The target is pyrimidine/purine nucleoside phosphorylase from Polynucleobacter necessarius: MPNGVRKSVGVVLSSTLRFDISTKEIMEVVDGTAFVSIKGAPEQECNAGQSWEVEKGGYFIIRAEQPLHYVCRFE

The starting binder is an antibody Fv: VH: EVQLVESGGGLVQPGGSLRLSCAASGFTLDDVQLHWVRQAPGQGLEWVAYILTAFGITSYADSVKGRFTISADTSKNTAYLQMNSLRAEDTAVYYCAREEGWMTEDGQPEIKVYWGQGTLVTVSS VL: DIQMTQSPSSLSASVGDRVTITCRASQSIYSSVAWYQQKPGKAPKLLIYSHTKLYSGVPSRFSGSRSGTDFTLTISSLQPEDFATYYCQQKSLKLQQYTFGQGTKVEIK

Co-folded model of the target and the binder:
């Protein structure tokens, strides 16, 4: 995952977690599957290599049935 | 503050129905994980059902599947447990509980769990 | 379906004792385990979540651990306020099930 911007990496265990966004973020699944609801929208399935974007001040909720790994880029 | 208040319990005959309410305050039901958990007199805790409102997902324990329905009405900020075909073994204190999980800025998953005080359901002739 | 077999069902202990309570899950994998404390007439209180994480405000004498499908709650030095019933709870979004163990009553000796 090349880029010259800030990145963070993480692991979500089998759980449901809310992410509140203070800076525009691009989230990408590295391994596993995320079921994502962005600001109350219907869930979307994101598999490895797929991503979603959330504006400053937004939020999303991830549902993970199995552990997943992600990378977050900040713009 | 976040609060949950259960209501609708009471005495009912076998085969009857009751609808329990869980009124929420301090948060909305739009994007929550909410549970019903029961405890028969002198017995342990038994999970009954959950609803993940953000995902439109519900699930039930085998002991109540087909008889109980969990739902949420966001306009009234209230969750419900519709209980049909009640049996003596359904006699219990029914709690609603809210679980909130989030990822901190430090990359640590945290949770907060809130419980109501319970409402008693008695199923007896 | 996942079952949680909790042991012992009860134990007697003195203030200052190290107490260990075990839960065994009937299936491995992709589960999160929590531990609750309950006193008579009150709603349960969360102690440990995600197997080993201490809930906010819970004293550090409580700890959780995992070995395969065996999960353990430990109280390193039992205090008078710790006499209660303890429950493990398995959480699985994949199986869409949340299951409690049958409980362990910790009594004063």
């Amino acid at each position: 995952m090349p880029n010259g911007v800030r990145k963070s990496v993480g692991v979500v265990l089998s759980s449901t977690l809310r992410f509140d966004i203070s800076t525009k973020e691009i989230m990408e699944v590295v391994d596993g599957t995320a079921f994502v609801s962005i600001k109350g929208a219907p869930e979307q399935e994101c598999n490895a290599g797929q991503s979603w974007e959330v504006e400053k001040g937004g939020y999303f909720i991830i549902r993970a049935e199995q552990p997943l790994h992600y990378v977050c880029r900040f713009e | 503050e976040v609060q949950l208040v259960e209501s609708g319990g009471g005495l009912v005959q076998p085969g009857g129905s009751l609808r329990l309410s869980c009124a929420a305050s301090g948060f909305t039901l739009d994007d929550v994980q909410l549970h019903w958990v029961r405890q028969a007199p002198g017995q342990g805790l038994e999970w009954v059902a959950y609803i993940l409102t953000a995902f439109g997902i519900t699930s039930y324990a085998d002991s109540v599947k087909g008889r109980f329905t969990i739902s949420a009405d966001t306009s009234k900020n209230t969750a419900y447990l519709q209980m049909n075909s009640l049996r003596a073994e359904d006699t219990a204190v029914y709690y609603c509980a809210r679980e909130e999980g989030w990822m901190t800025e430090d990359g640590q998953p945290e949770i907060k769990v809130y419980w109501g005080q319970g409402t008693l359901v008695t199923v007896s002739s | 379906d996942i079952q949680m077999t909790q042991s012992p069902s009860s134990l007697s202990a003195s203030v200052g004792d190290r107490v260990t309570i075990t839960c065994r899950a009937s299936q491995s994998i992709y589960s999160s385990v929590a531990w609750y404390q309950q006193k008579p007439g009150k709603a349960p209180k969360l102690l440990i979540y995600s197997h080993t994480k201490l809930y906010s405000g819970v004293p550090s004498r409580f700890s959780g651990s995992r070995s395969g499908t065996d999960f353990t709650l430990t109280i390193s030095s039992l205090q008078p306020e710790d006499f209660a019933t303890y429950y493990c709870q398995q959480k699985s979004l994949k199986l869409q099930q949340y299951t409690f163990g049958q409980g362990t009553k910790v009594e004063i000796k």

The site is a set of β-strands and their adjoining loops. Antibody residues are marked heavy or light and numbered sequentially along each chain; unmarked residues are the target's. In CDR-H3, heavy G101 and heavy M103 pair backbone to backbone with R18, while heavy P109 rests on L17. Heavy F55 in CDR-H2 lies across S37, E43, I61 and R63, and heavy D31 in CDR-H1 meets Y59 and I61. The light chain covers S14, S15 and the loop from E65 to P67. All structures and effects on binding here are computed, not measured.

We begin with heavy I57->F, light Y30->D and light K94->D together. This design's predicted grip is far looser than that of the reference, meaning the best design so far, here the starting Fv. Originally heavy I57 touches R63, light Y30 lies against Q66 and P67, and light K94 against E65. The variant has no reliable pose. New carboxylates near acidic E65 could be repelled, but no single mutation can be blamed.

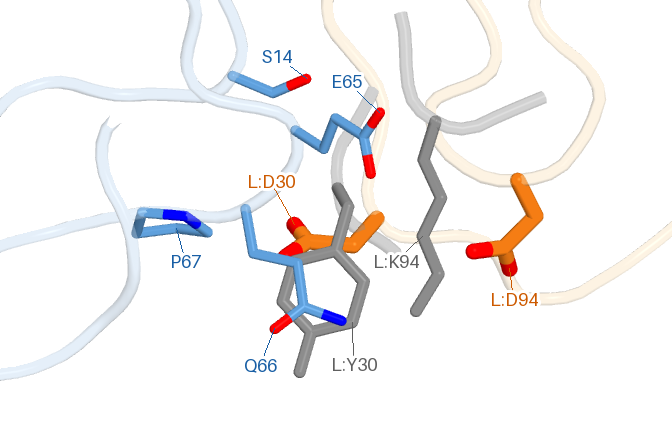
Light Y30->D and light K94->D are overlaid on the earlier pose beside S14, E65, Q66 and P67, with old side chains gray, new ones orange and target residues blue. Here and below, any dashes link polar atoms that lie close in one sampled model; a bond that most other predictions lack is treated as absent in the text.

Next is light S32->R in CDR-L1, a predicted improvement on the reference. The serine only grazes S14, whereas the arginine hydrogen-bonds to the S14 backbone and lies against S15. A longer hydrogen-bond donor apparently closes a gap that serine cannot span. This mutation is carried forward.

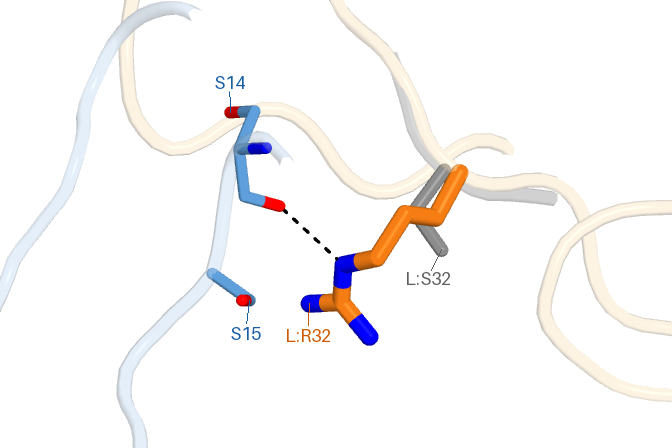
Light S32->R is shown with S14 and S15.

The heavy F55->W mutant looks like a step backward in the model. The indole keeps E43, I61 and R63, adds T16 and I62 and hydrogen-bonds to E43, but leaves S37. Although the light chain gains some packing, heavy D31 loses its hold on Y59. The larger ring may shift how the heavy chain sits, at a cost the new contacts do not repay.

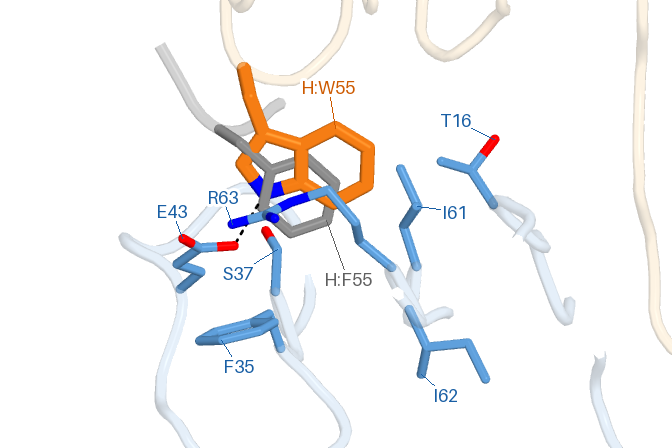
Heavy F55->W is shown among T16, F35, S37, E43, I61, I62 and R63.

With heavy P109->R in CDR-H3, the binder is expected to fall far short of the reference. Proline makes a compact nonpolar contact with L17; with arginine, the complex cannot be placed with confidence. The long, positive side chain may fit poorly here, particularly with light R32 already at the same stretch of target.

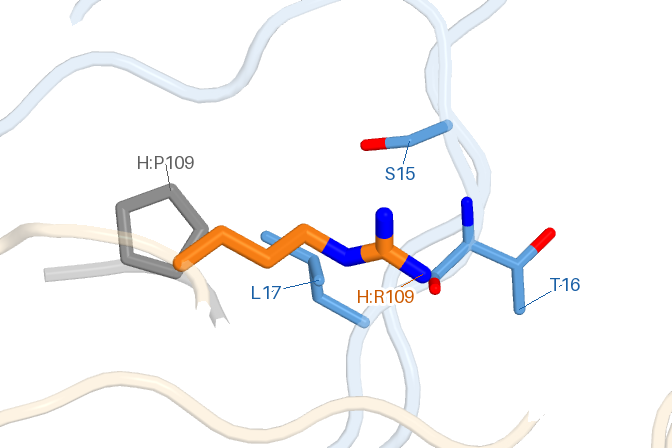
Heavy P109->R is overlaid on the earlier pose near S15, T16 and L17.

The light Y30->P variant's computed hold on the target is much weaker than before. The tyrosine leans on Q66 and P67 while its backbone hydrogen-bonds to S14. Proline has neither an aromatic ring nor an amide hydrogen, and it constrains the loop, so it could disturb both interactions. There is no dependable pose to check this against.

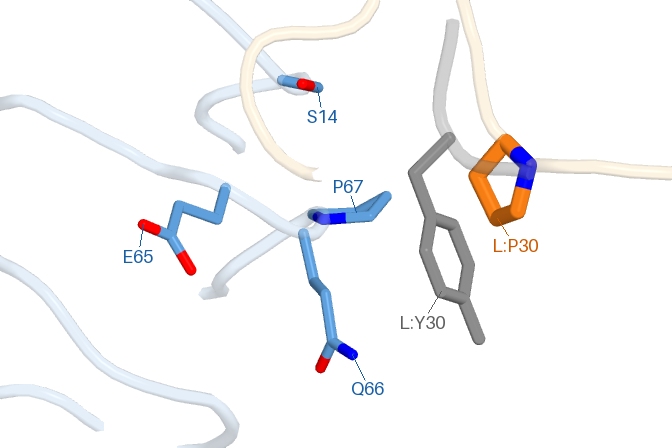
Light Y30->P is overlaid on the earlier pose beside S14, E65, Q66 and P67.

For heavy G101->W, the prediction is a large regression from the reference. The glycine pairs with the R18 backbone, and the mutant yields no credible binding mode. Such pairing brings main chains close together, and I suspect it leaves no room for an indole.

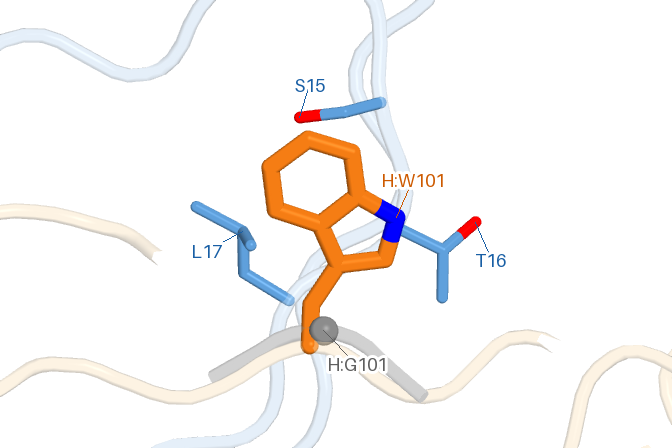
Heavy G101->W is overlaid on the earlier pose next to S15, T16 and L17.

Light L93->N, in CDR-L3, looks like an improvement as modelled. Leucine simply rests on S15. The asparagine keeps that contact and hydrogen-bonds to T16 and the backbones of S15 and A64, while its own backbone bonds to S14. An amide can both donate and accept, which probably suits this polar junction better than a hydrocarbon does. It joins light R32 in the reference.

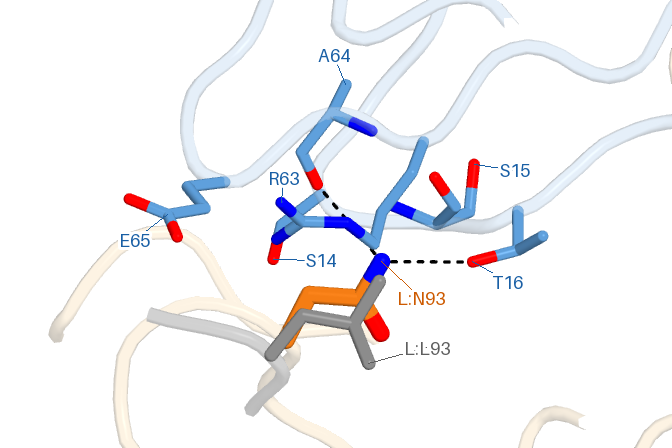
Light L93->N is shown with S14, S15, T16, R63, A64 and E65.

As long as light K94->Y is included, this binder is predicted to underperform the reference badly. The lysine lies against E65, and the tyrosine variant finds no convincing pose. A flexible, positive side chain plausibly complements that glutamate better than a neutral ring, although the reference shows no salt bridge there.

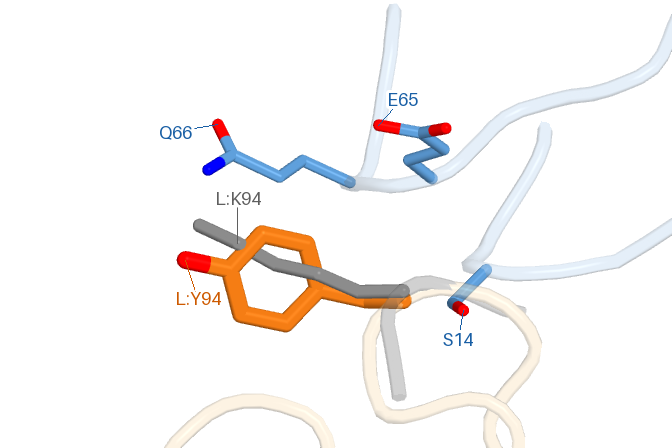
Light K94->Y is overlaid on the earlier pose near S14, E65 and Q66.

With light Y30->F, the modelled grip is far looser than the reference's. Only a hydroxyl is removed, and phenylalanine should in principle preserve the backbone bond to S14 and the packing against Q66 and P67. Yet the pose becomes uncertain. The contacts do not explain this result.

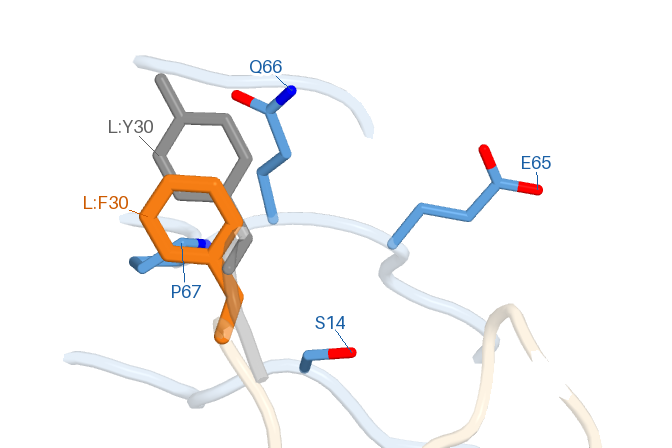
Light Y30->F is shown with S14, E65, Q66 and P67.

Heavy G101->W comes up again, now with light N93 present, and is again a severe computed regression. No trustworthy arrangement replaces the glycine's pairing with R18. The added light-chain hydrogen bonds evidently cannot make up for the presumed crowding in CDR-H3.

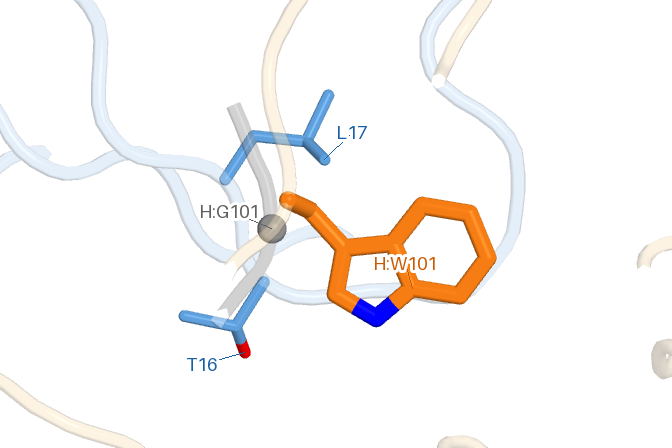
Heavy G101->W is shown beside T16 and L17.

The design combining heavy M103->L, light Y30->P and light S92->F looks, by prediction, like a long step backward. In the reference, heavy M103 pairs with R18 and touches F19, light Y30 engages S14, Q66 and P67, and light S92 just brushes S14. The new contacts cannot be assigned reliably. Since the proline is already damaging alone, we learn little about the other mutations.

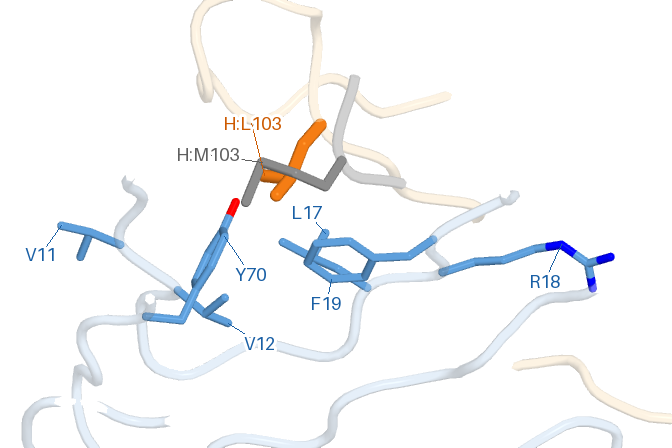
Heavy M103->L is overlaid on the earlier pose among V11, V12, L17, R18, F19 and Y70.

With heavy L52->N, heavy P109->E and light Y55->Q included, the binder is expected to outbind the reference. Heavy L52 in CDR-H2 hardly reaches T16 and R63, but the asparagine hydrogen-bonds to T16. Heavy E109 retains proline's contact with L17 and adds a hydrogen bond to S15. Light position 55, in CDR-L2, has no persistent target contact before or after. Elsewhere, heavy Q33 now meets T16, heavy F55 reaches V36, and light R32 bonds to S15.

The heavy mutations are the likelier contributors, though neither is tested alone. Glutamate's acceptance at heavy 109 also suggests that arginine's problem is charge or bulk, more than the loss of proline. All three mutations pass into the reference.

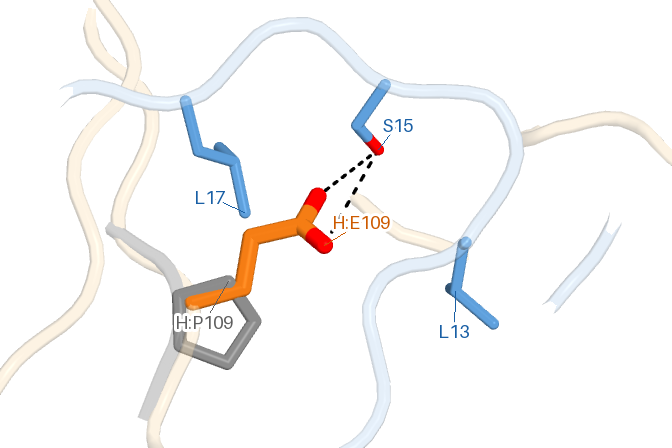
Heavy P109->E is shown with L13, S15 and L17.

The variant carrying heavy N52->D, heavy F55->Y and heavy E109->N has a much looser predicted grip. It alters the residues that bond to T16 and S15, along with the ring covering the I61 patch, and no clear pose emerges. Aspartate lacks asparagine's side-chain donor, tyrosine brings a hydroxyl into a packed surface, and asparagine is shorter than glutamate and uncharged. Any of these could matter.

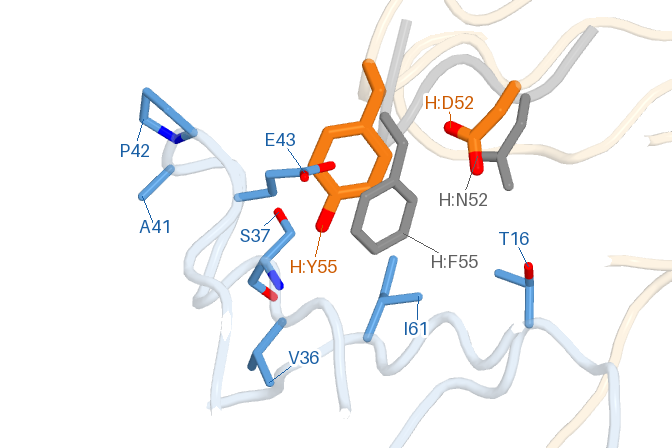
Heavy F55->Y and heavy N52->D are overlaid on the earlier pose with T16, V36, S37, A41, P42, E43 and I61.

Heavy F55->L on its own is a predicted regression from the reference. Phenylalanine spans F35, V36, S37, E43, I61 and R63; leucine retains only E43. Heavy N52 loses its bond to T16, and heavy D31 loses its bond to Y59 and its contact with I61. A new salt bridge from heavy D31 to R18 and packing of heavy M103 against V12 do not compensate. Taken with the tryptophan result, this suggests a patch that suits a flat ring of phenylalanine's size.

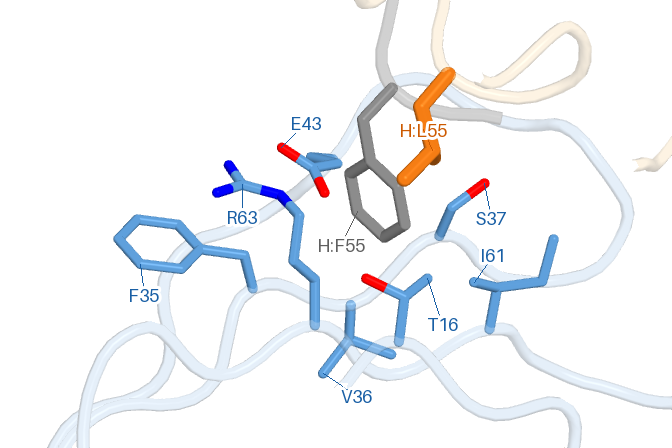
Heavy F55->L is shown among T16, F35, V36, S37, E43, I61 and R63.

The heavy D31->S mutant honestly looks like a wash in the calculation. Aspartate hydrogen-bonds to Y59 and sits against Y59 and I61, while serine scarcely reaches either, and heavy F55 also slips off V36. These contacts seem to be worth little overall, perhaps because stripping water from a carboxylate offsets its bond. Losing the Y59 bond is therefore unlikely to explain the heavy F55 results by itself. The reference keeps its aspartate.

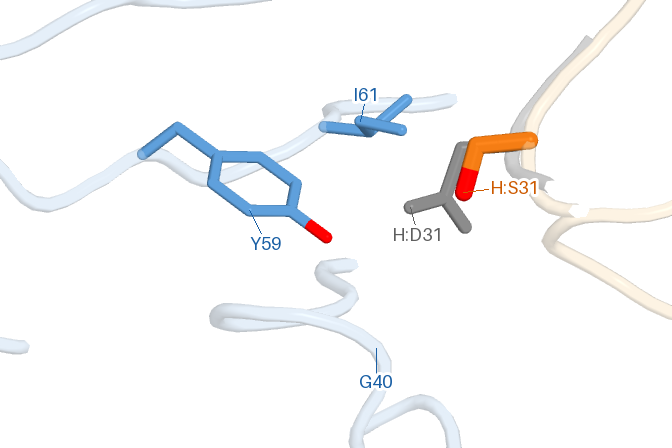
Heavy D31->S is shown with G40, Y59 and I61.

Given heavy F55->L, heavy E105->L and light N93->R, the binder is predicted to trail the reference by a wide margin. The mutations remove the phenyl ring, the CDR-H3 carboxylate that bonds to S22, and the amide linking S15, T16 and A64. The resulting pose is too uncertain to read. Leucine at heavy 55 is unfavorable alone, but the shares of the other mutations cannot be separated.

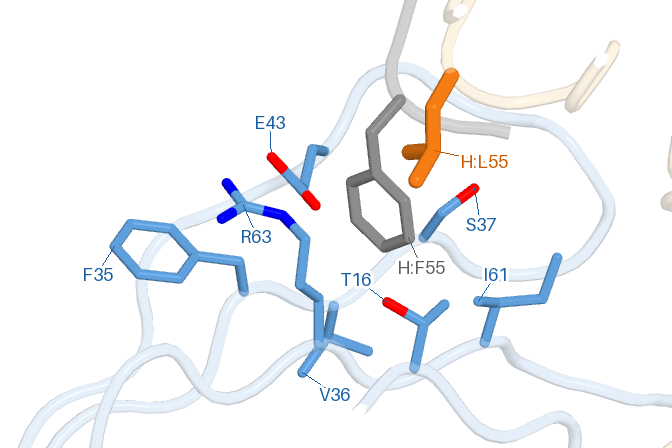
Heavy F55->L is shown beside T16, F35, V36, S37, E43, I61 and R63.

With heavy Y50->N, heavy E109->R and light R32->F, the computed hold is far weaker than before. Heavy Y50 only skims T16, but heavy E109 and light R32 both hydrogen-bond to S15, and light R32 also bonds to the S14 backbone. The variant has no well-defined pose. A phenyl ring cannot replace those bonds, and arginine at heavy 109 has already fared poorly, so disruption around S15 is a reasonable guess.

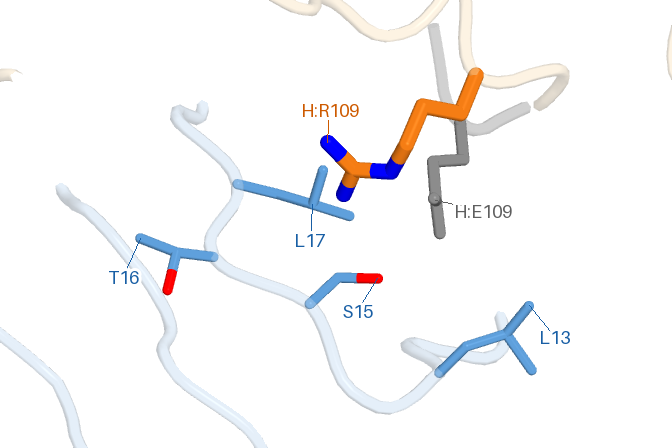
Heavy E109->R is overlaid on the earlier pose near L13, S15, T16 and L17.

The best design overall carries light S32->R, light L93->N, heavy L52->N, heavy P109->E and light Y55->Q. It is predicted to bind far better than the starting Fv, and its interface is modelled with confidence.

Its sequence is: VH: EVQLVESGGGLVQPGGSLRLSCAASGFTLDDVQLHWVRQAPGQGLEWVAYINTAFGITSYADSVKGRFTISADTSKNTAYLQMNSLRAEDTAVYYCAREEGWMTEDGQEEIKVYWGQGTLVTVSS VL: DIQMTQSPSSLSASVGDRVTITCRASQSIYSRVAWYQQKPGKAPKLLIYSHTKLQSGVPSRFSGSRSGTDFTLTISSLQPEDFATYYCQQKSNKLQQYTFGQGTKVEIK

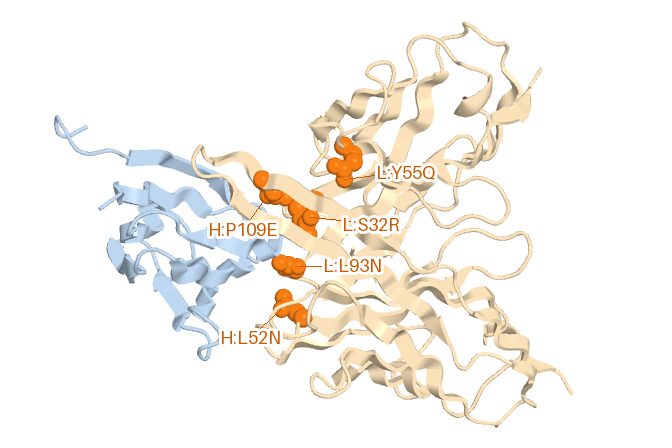
The whole final complex is shown with the target pale blue, the binder pale orange and the side chains that differ from the start as orange spheres.

What the predictions favor against this target is polar side chains that reach S14, S15 and T16. Every improvement adds hydrogen bonding to that stretch. The clearest cases are a long donor, arginine, at light 32 and a compact amide, asparagine, at light 93. Asparagine at heavy 52 and glutamate at heavy 109 fit the same picture, though they are supported only as part of a combination.

Around that center, the models favor keeping the CDR-H3 backbone paired with R18 through heavy G101 and heavy M103, phenylalanine at heavy 55 over the I61 patch, tyrosine at light 30 against Q66 and P67, and lysine at light 94 beside E65. Heavy 31 appears more forgiving, at least of serine. The changes they argue against are bulk at heavy 101, arginine at heavy 109, a larger ring or an aliphatic leucine at heavy 55, tyrosine at light 94, and replacement of light Y30, even by something as similar as phenylalanine.